# Designing a minibinder against a TetR family regulator

How does a small protein grip a helical surface where greasy side chains lie among charged ones? Covering nonpolar groups generally pays, but covering a charge costs it water, and it then needs a partner. That was the problem posed by this site on a probable TetR family transcriptional regulator from Flavobacteriaceae. All structures and binding changes here were computed by a model, not measured.

The target sequence: MRPQKVEDLQVLKGFISVFRAKGYEGASLNELAAASGLKKASLYHRFPGGKKEMALAVLNYIEEWIEKNIYGVLVDSTKPEKERIEMVVKNINDLYSGGVESCMFRSLSLDLGIALFGKEIKRGTELWIKGFLIFGMEIGMPKDSAAELASQSYIDIQGSLVLSKSIGTTVPFLKALKKIEKAYS

The starting binder, 70 residues long: MSDEDVPLSPESQRALDAAKAEIRRAGTPEARRRLARERSREQSGQLSPRQRGQFLEALLDLVQALDEAD

Here is the predicted structure of the unmutated complex.
């Protein structure tokens, strides 16, 4: 089997750490090279589109992760509904390291980032919310109520991450996850 | 990476159309939702996660429309 193009996960994790800490504009190519374990020349060769191409690679990876670990879990009718919501809550907890880490979409939307990546960020965000919408309808909610809860759950996650960072405890984030699990049970 | 939904195979599209017909004949909201789940489960091995969601959403949208008409 021959893949078309496969980004090294360690390289992408290096980019994620820099972009999460610095945003798009604040991240330097030297930091991206160091964090990815690549020499600067190798970085330019693998990503001839530069920092923008690296950020797009990160966003593609995150969207694939959402498709598998949020959307795909919520729409998997072969599993009991309780197992699906419990697994998604666990996956969200793991994504944000229990509330310690910020959202990559927010980090990449700062300053000029939204002008460059707004389509990719919107696409990933909508895929996430769509999974919860479909799940809400499947468990018997009217569509308008399911849509409102799906959007509110995303708002609560993002707001609780911001609050947790601001007050130095992950309790708001963990409470938001418990609320979401209860609302979809 | 694409923004667009992945098209269903002709076989999966026929299964979707057949499931919609069954749902239209079902007499209660509970039966309609049960059919949506069961037909989506039957197709799951042939569908990617995005296609699975598309299949299920299409059936649940029909269920919602019929429940409102009742």
């Amino acid at each position: 089997m021959r893949p078309q193009k496969v980004e090294d996960l360690q390289v992408l994790k290096g980019f994620i750490s820099v972009f999460r800490a610095k945003g798009y504009e604040g991240a330097s190519l030297n930091e991206l090279a160091a964090a990815s374990g690549l020499k600067k020349a190798s970085l330019y060769h693998r990503f001839p589109g530069g920092k923008k191409e690296m950020a797009l690679a990160v966003l593609n990876y995150i969207e694939e992760w959402i498709e598998k670990n949020i959307y795909g879990v919520l729409v998997d009718s072969t599993k009991p509904e309780k197992e699906r919501i419990e697994m998604v809550v666990k996956n969200i907890n793991d994504l944000y390291s229990g509330g310690v880490e910020s959202c990559m979409f927010r980090s990449l939307s700062l300053d000029l980032g939204i002008a460059l990546f707004g389509k990719e960020i919107k696409r990933g965000t909508e895929l996430w919310i769509k999974g919860f919408l479909i799940f809400g309808m499947e468990i018997g909610m009217p569509k308008d109520s399911a849509a409102e809860l799906a959007s509110q759950s995303y708002i609560d996650i993002q707001g609780s991450l911001v609050l947790s960072k601001s007050i130095g405890t992950t309790v708001p984030f963990l409470k938001a996850l418990k609320k979401i699990e209860k609302a979809y049970s | 990476m694409s923004d667009e939904d992945v098209p269903l195979s002709p076989e999966s599209q026929r299964a979707l159309d057949a499931a919609k017909a069954e749902i239209r004949r079902a007499g209660t909201p509970e039966a309609r939702r049960r059919l949506a789940r069961e037909r989506s489960r039957e197709q799951s091995g042939q569908l990617s996660p995005r296609q699975r969601g598309q299949f299920l959403e299409a059936l649940l949208d029909l269920v919602q429309a019929l429940d409102e008409a009742d």

At the start, the binder's second helix laid R33, R37 and R41 against the target. Its third helix supplied the nonpolar L56 and L60, the polar Q64, and salt bridges from R50, E57 and D61.

1. With M1->V + D3->V + R34->A, the binder was predicted to rank above the starting design, and it became the parent sequence. Positions 1 and 3, in the N-terminal loop, had made no lasting contact. Now V1 rested on target E126, I129 and K130, and V3 on target L127 and K130. Position 34 stayed out of contact, so the gain plausibly came from the valines covering nonpolar surface.

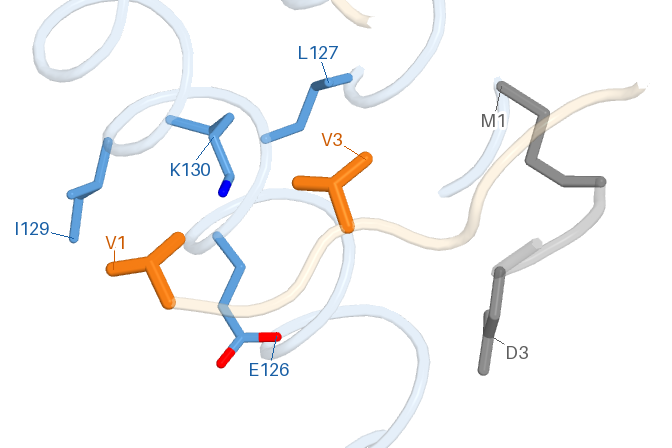
M1->V + D3->V, with the old binder overlaid on the new pose, old side chains gray, new ones orange, and target E126, L127, I129 and K130 blue. Throughout, dashed lines are the polar contacts of just the one model drawn; the discussion ignores those that don't recur across predictions.

2. For the S2->F + D61->N variant, the modelled interface bound better, and both mutations were kept. In the loop, F2 made a backbone hydrogen bond with target E126, which serine had only grazed. On helix 3, N61 replaced the salt bridge to target K143 with a hydrogen bond. Binder V1 also gained a backbone hydrogen bond with target K130, suggesting a better seated loop.

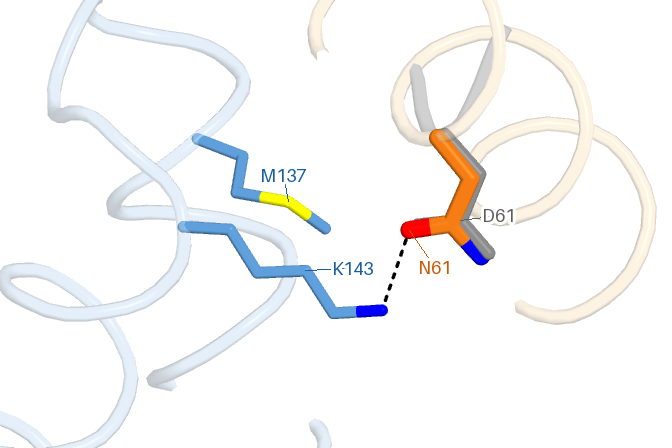
D61->N beside target M137 and K143.

3. The E42->Q + P49->I + E57->D variant's predicted affinity decreased sharply, so the parent sequence stayed. Binder E42 had made no steady contact, P49 had skimmed the target, and E57 had bridged to target K130. The variant could not be placed reliably, leaving no contacts to explain the loss.

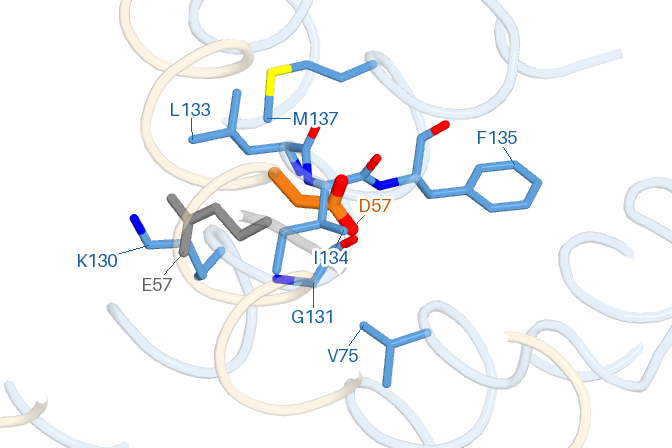
E57->D overlaid on the earlier pose, near target K130 and I134.

4. With V3->I + E57->Q + N61->W, the binder was expected to rank far below the parent sequence. On helix 3, Q57 reduced the salt bridge with target K130 to a hydrogen bond, while W61 leaned on target M137 and K143 without asparagine's hydrogen bond. Binder I3 still reached the target, but V1 lost much of its hold. Any of these losses could have mattered.

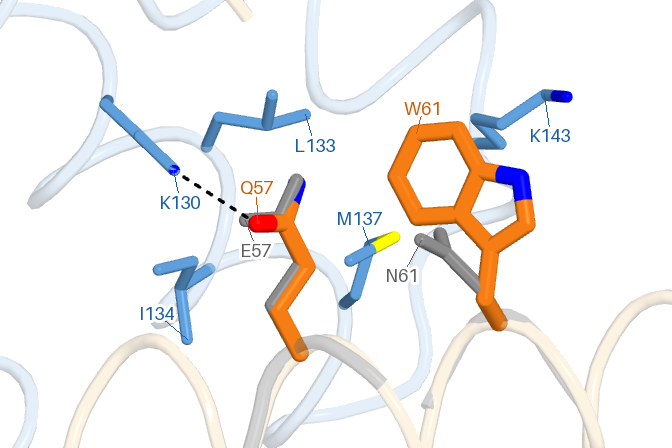
E57->Q + N61->W with target K130, I134, M137 and K143.

5. For V1->H + F2->N + R50->N, the computed interface bound worse. On helix 3, R50 had paired with target E63 and E67, whereas the short, neutral asparagine made only a backbone hydrogen bond with E67. The binder's first three residues also lost their grip, so both charge pairing and loop contact probably suffered.

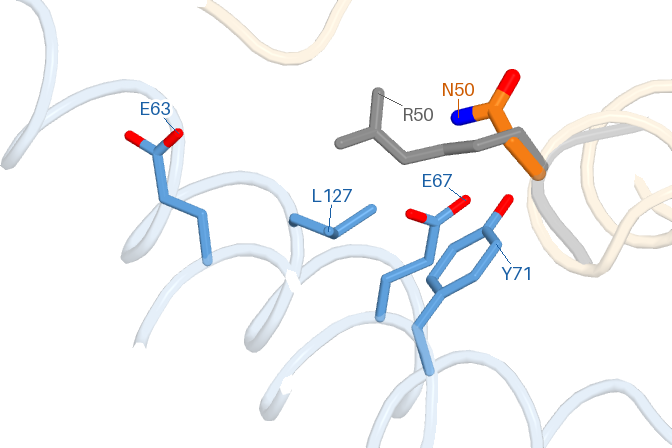
R50->N among target E63, E67, Y71 and L127.

6. The V1->M + F2->R + Q43->H + Q64->E variant's predicted affinity decreased. Binder M1 kept valine's contacts and H43 stayed clear of the target, but R2 lost the hydrogen bond with target E126. On helix 3, E64 gave up glutamine's hydrogen bonds to the target backbone at M141 and K143. No single mutation could be blamed.

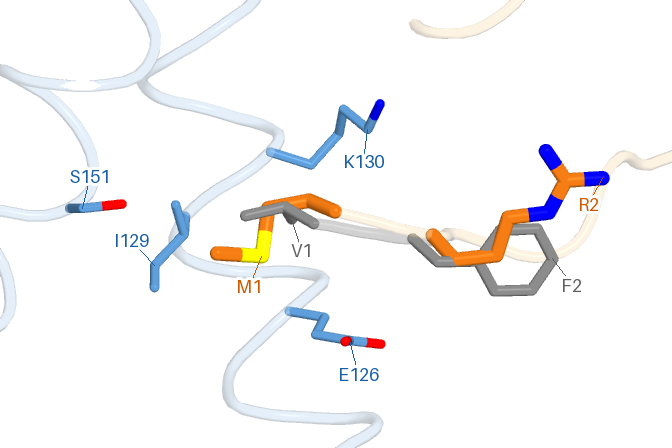
V1->M + F2->R beside target E126, I129 and K130.

7. With Q13->E + D17->E + P49->I + E57->D, the binder was predicted to outrank the parent sequence, and all four mutations were carried forward. The helix 1 glutamates made no steady contact. On helix 3, I49 settled against target E67 and Y71, which proline had only brushed, a plausible source of the gain. Binder D57 kept the salt bridge to target K130, and L60 reached target I134. Variant 3 had shared the mutations at 49 and 57, so its loss probably involved E42->Q or the absence of the helix 1 changes.

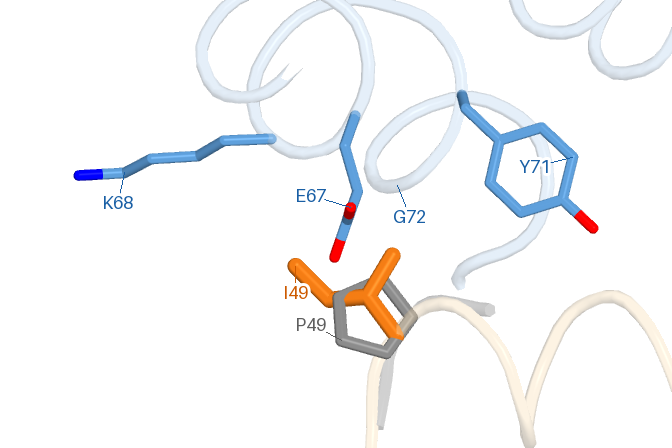
P49->I with target E67, K68, Y71 and G72.

8. For R52->I + Q64->I, both on helix 3, the modelled interface bound worse. Position 52 only grazed target V75 either way. Binder I64 still met target M137 and K143, but its nonpolar side chain could not hydrogen-bond. Binder R33 and R37 also lost their bonds to the backbone of target E138, so the cost may have extended beyond the mutated sites.

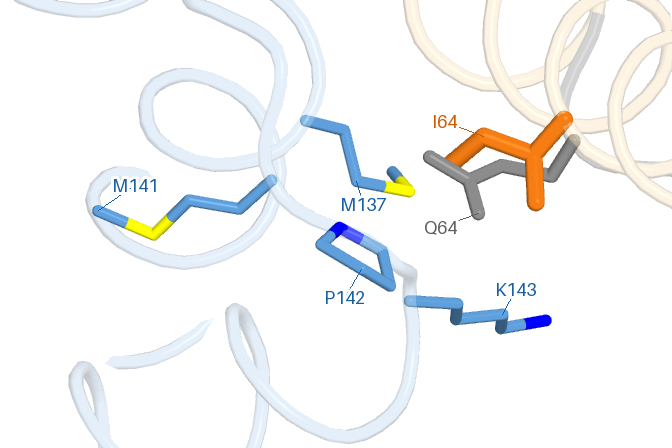
Q64->I near target M137, M141, P142 and K143.

9. The R41->H + Q54->I variant's computed affinity decreased. On helix 2, histidine lay against target S77 and T78 as arginine had, and binder position 54 remained at the fringe of target Y71. These contacts did not explain the drop, although elsewhere binder V1 slipped off target E126 and I129.

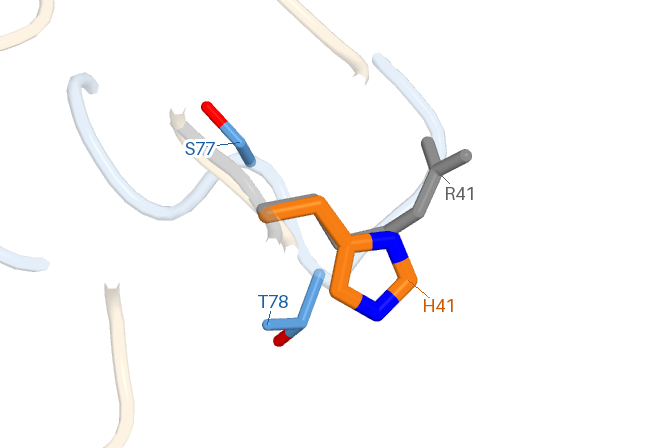
R41->H beside target S77 and T78.

10. With V3->H + R33->N, the binder was expected to rank below the parent sequence. On helix 2, N33 preserved the hydrogen bond to the backbone of target E138 but lacked arginine's close fit against E138 and G140. Binder H3 left target L127 and K130, and V1 came away too, suggesting that a polar ring suited this patch poorly.

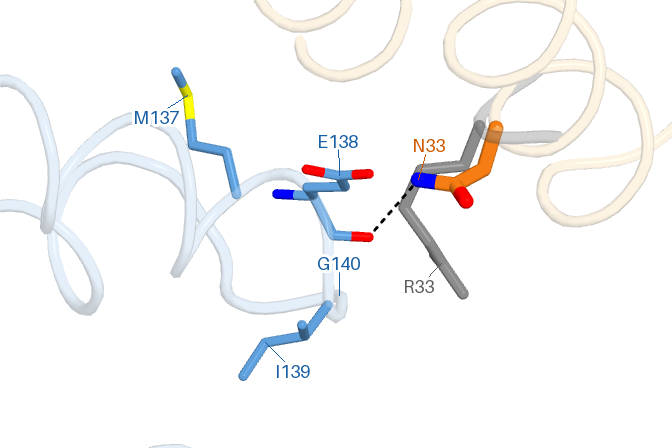
R33->N with target M137, E138, I139 and G140.

11. For V3->K + L56->W, the predicted interface bound far worse. Binder W56 retained leucine's contacts with target V75 and I134 and added a hydrogen bond to target E138. Binder K3 turned to salt bridges with target E64 and E67, while V1 lost its seat. The new polar contacts apparently could not offset a displaced loop, a bulky ring in mid-interface, or both.

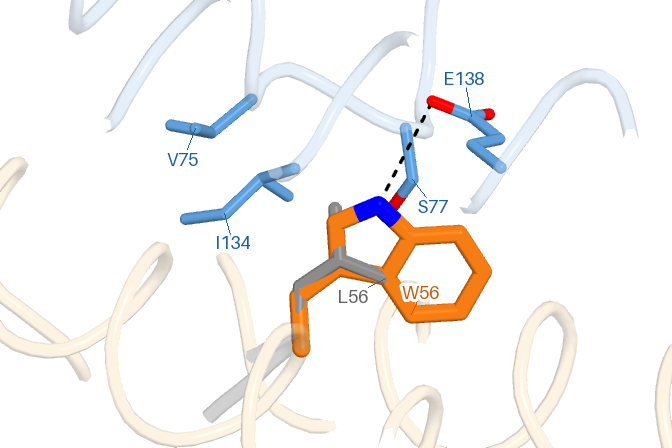
L56->W among target V75, S77, I134 and E138.

12. The V1->Y + F2->T + I49->Y + R50->H variant's modelled affinity fell steeply. In the loop, Y1 traded target K130 for S151, and T2 remained marginal. On helix 3, Y49 shifted from target E67 and Y71 to K68 and G72. Beside it, the mostly neutral histidine lost arginine's salt bridges to target E63 and E67, a likely part of the cost.

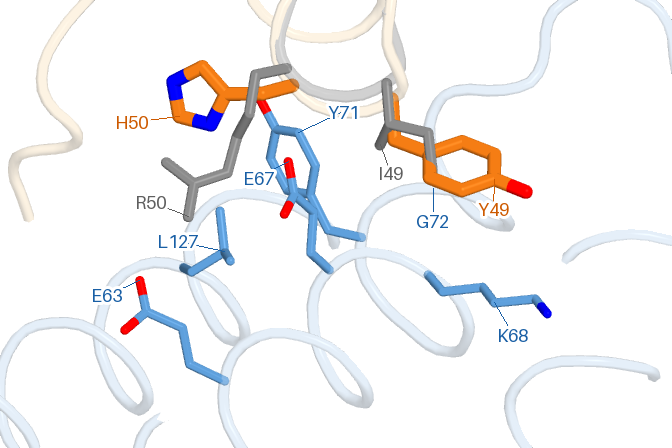
I49->Y + R50->H with target E63, E67, K68, Y71 and G72.

13. With F2->I + G53->K, the binder was predicted to rank far below the parent sequence, and its placement was uncertain. Binder F2 had only brushed target E126, while G53 on helix 3 had faced target Y71, V75 and I134. A long, charged lysine may have been hard to fit against that nonpolar surface.

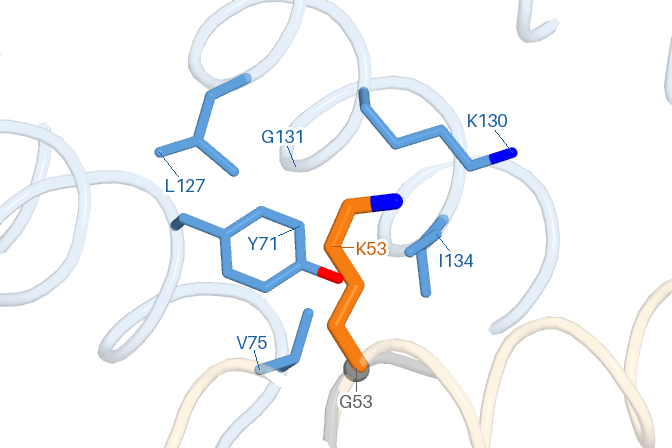
G53->K overlaid on the earlier pose, near target Y71, V75 and I134.

14. For R41->H + R52->L + L56->F + L60->N, computed binding was far worse, and no dependable complex emerged. Binder R41 had met target S77 and T78, R52 had been peripheral, and L56 and L60 had together covered target V75, I134 and M137. Enlarging one leucine and making the other polar may have spoiled that fit.

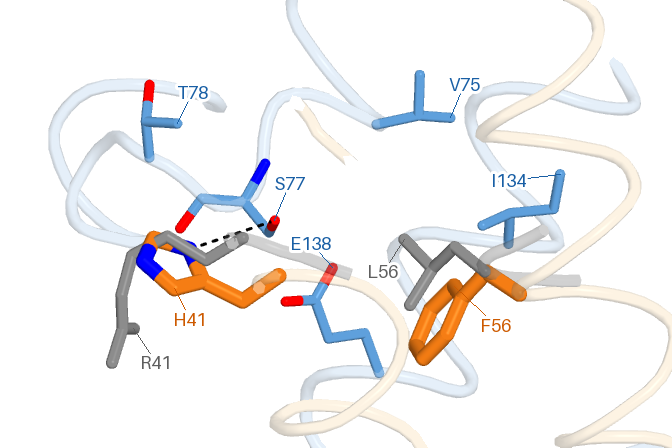
R41->H + L56->F with target V75, S77, T78 and I134.

15. The S44->A + I49->Y + R52->Q + L60->K variant's predicted affinity dropped greatly, and the model could not settle on how it bound. Binder S44 and R52 had hardly engaged the target. Suspicion therefore fell on the larger ring at 49 and on the charge at 60, where leucine had covered target I134 and M137.

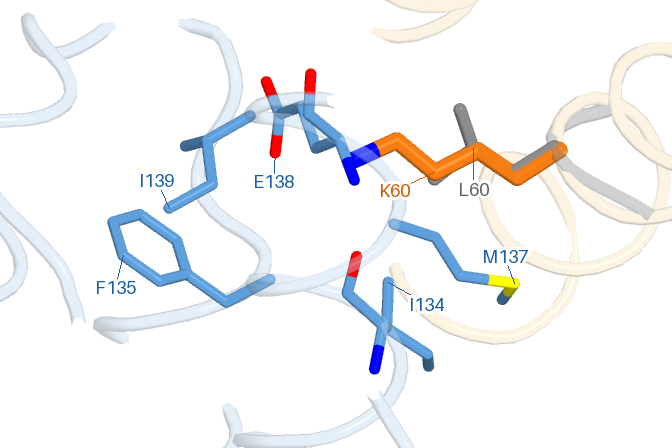
L60->K overlaid on the earlier pose, near target I134, M137 and E138.

16. With V3->Q + R50->D, the binder was expected to rank far below the parent sequence. Aspartate lost the salt bridges to target E63 and E67 and probably repelled those acids. In the binder's loop, the polar Q3 lost target L127 and K130, and V1 detached as well.

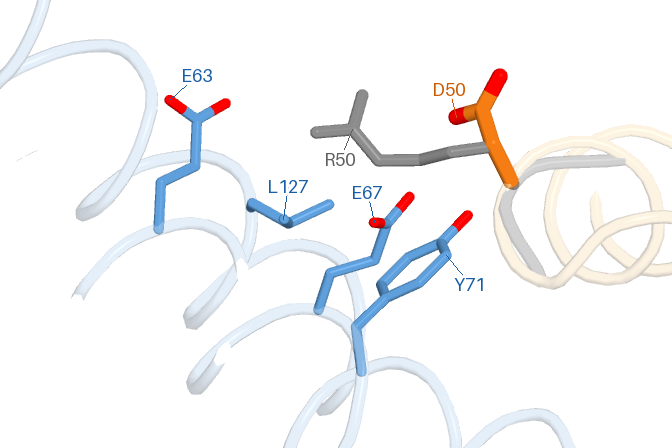
R50->D among target E63, E67, Y71 and L127.

17. For F2->H + D57->E + Q64->S, the modelled interface bound about the same, and the parent sequence was retained. Binder H2 stayed marginal, E57 kept the salt bridge to target K130, and V1 regained its backbone hydrogen bond there. The short S64 lost glutamine's contacts around target M141 and K143, so these were either dispensable or compensated for.

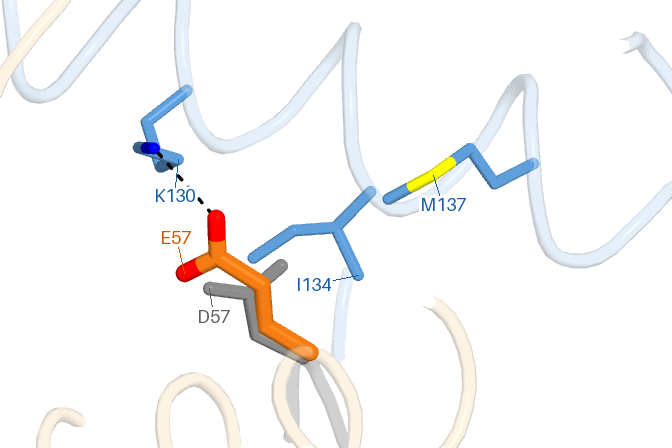
D57->E beside target K130, I134 and M137.

The best design overall was variant 7, which included the mutations of variants 1 and 2 and was predicted to bind far better than the start, with a confidently modelled interface.

Its sequence: VFVEDVPLSPESERALEAAKAEIRRAGTPEARRALARERSREQSGQLSIRQRGQFLDALLNLVQALDEAD

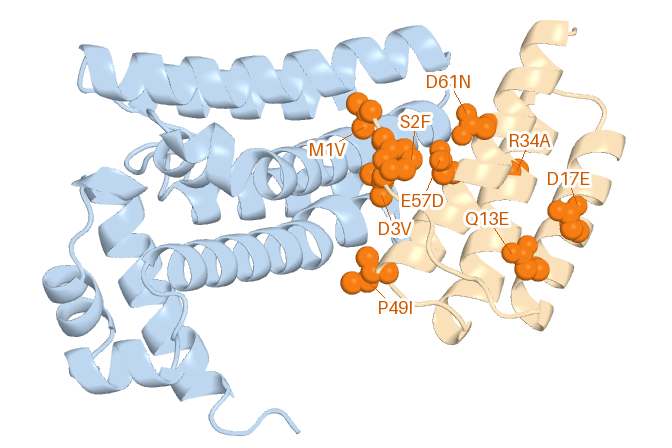
The final complex, with the target pale blue, the binder pale orange, and side chains that differ from the start as orange spheres.

What did this target want? The predictions favored a nonpolar stripe on the binder's third helix: I49 against target E67 and Y71, and L56 and L60 across target V75, I134 and M137. They also favored compact nonpolar residues at binder positions 1 and 3, near target L127, I129 and K130.

Around these, the favored designs matched the target's charges, with binder R50 for target E63 and E67, either acid at binder 57 for target K130, and binder N61 hydrogen-bonding to target K143. Binder R33, R37, R41 and Q64 lined the edges, though Q64 appeared replaceable in one combination.

Because mutations always came in groups, the cautions remained inferences. The predictions argued against polar or charged residues at binder positions 3 and 60, lysine at 53, aromatic rings at 49 and 56, and giving up the positive charge at 50.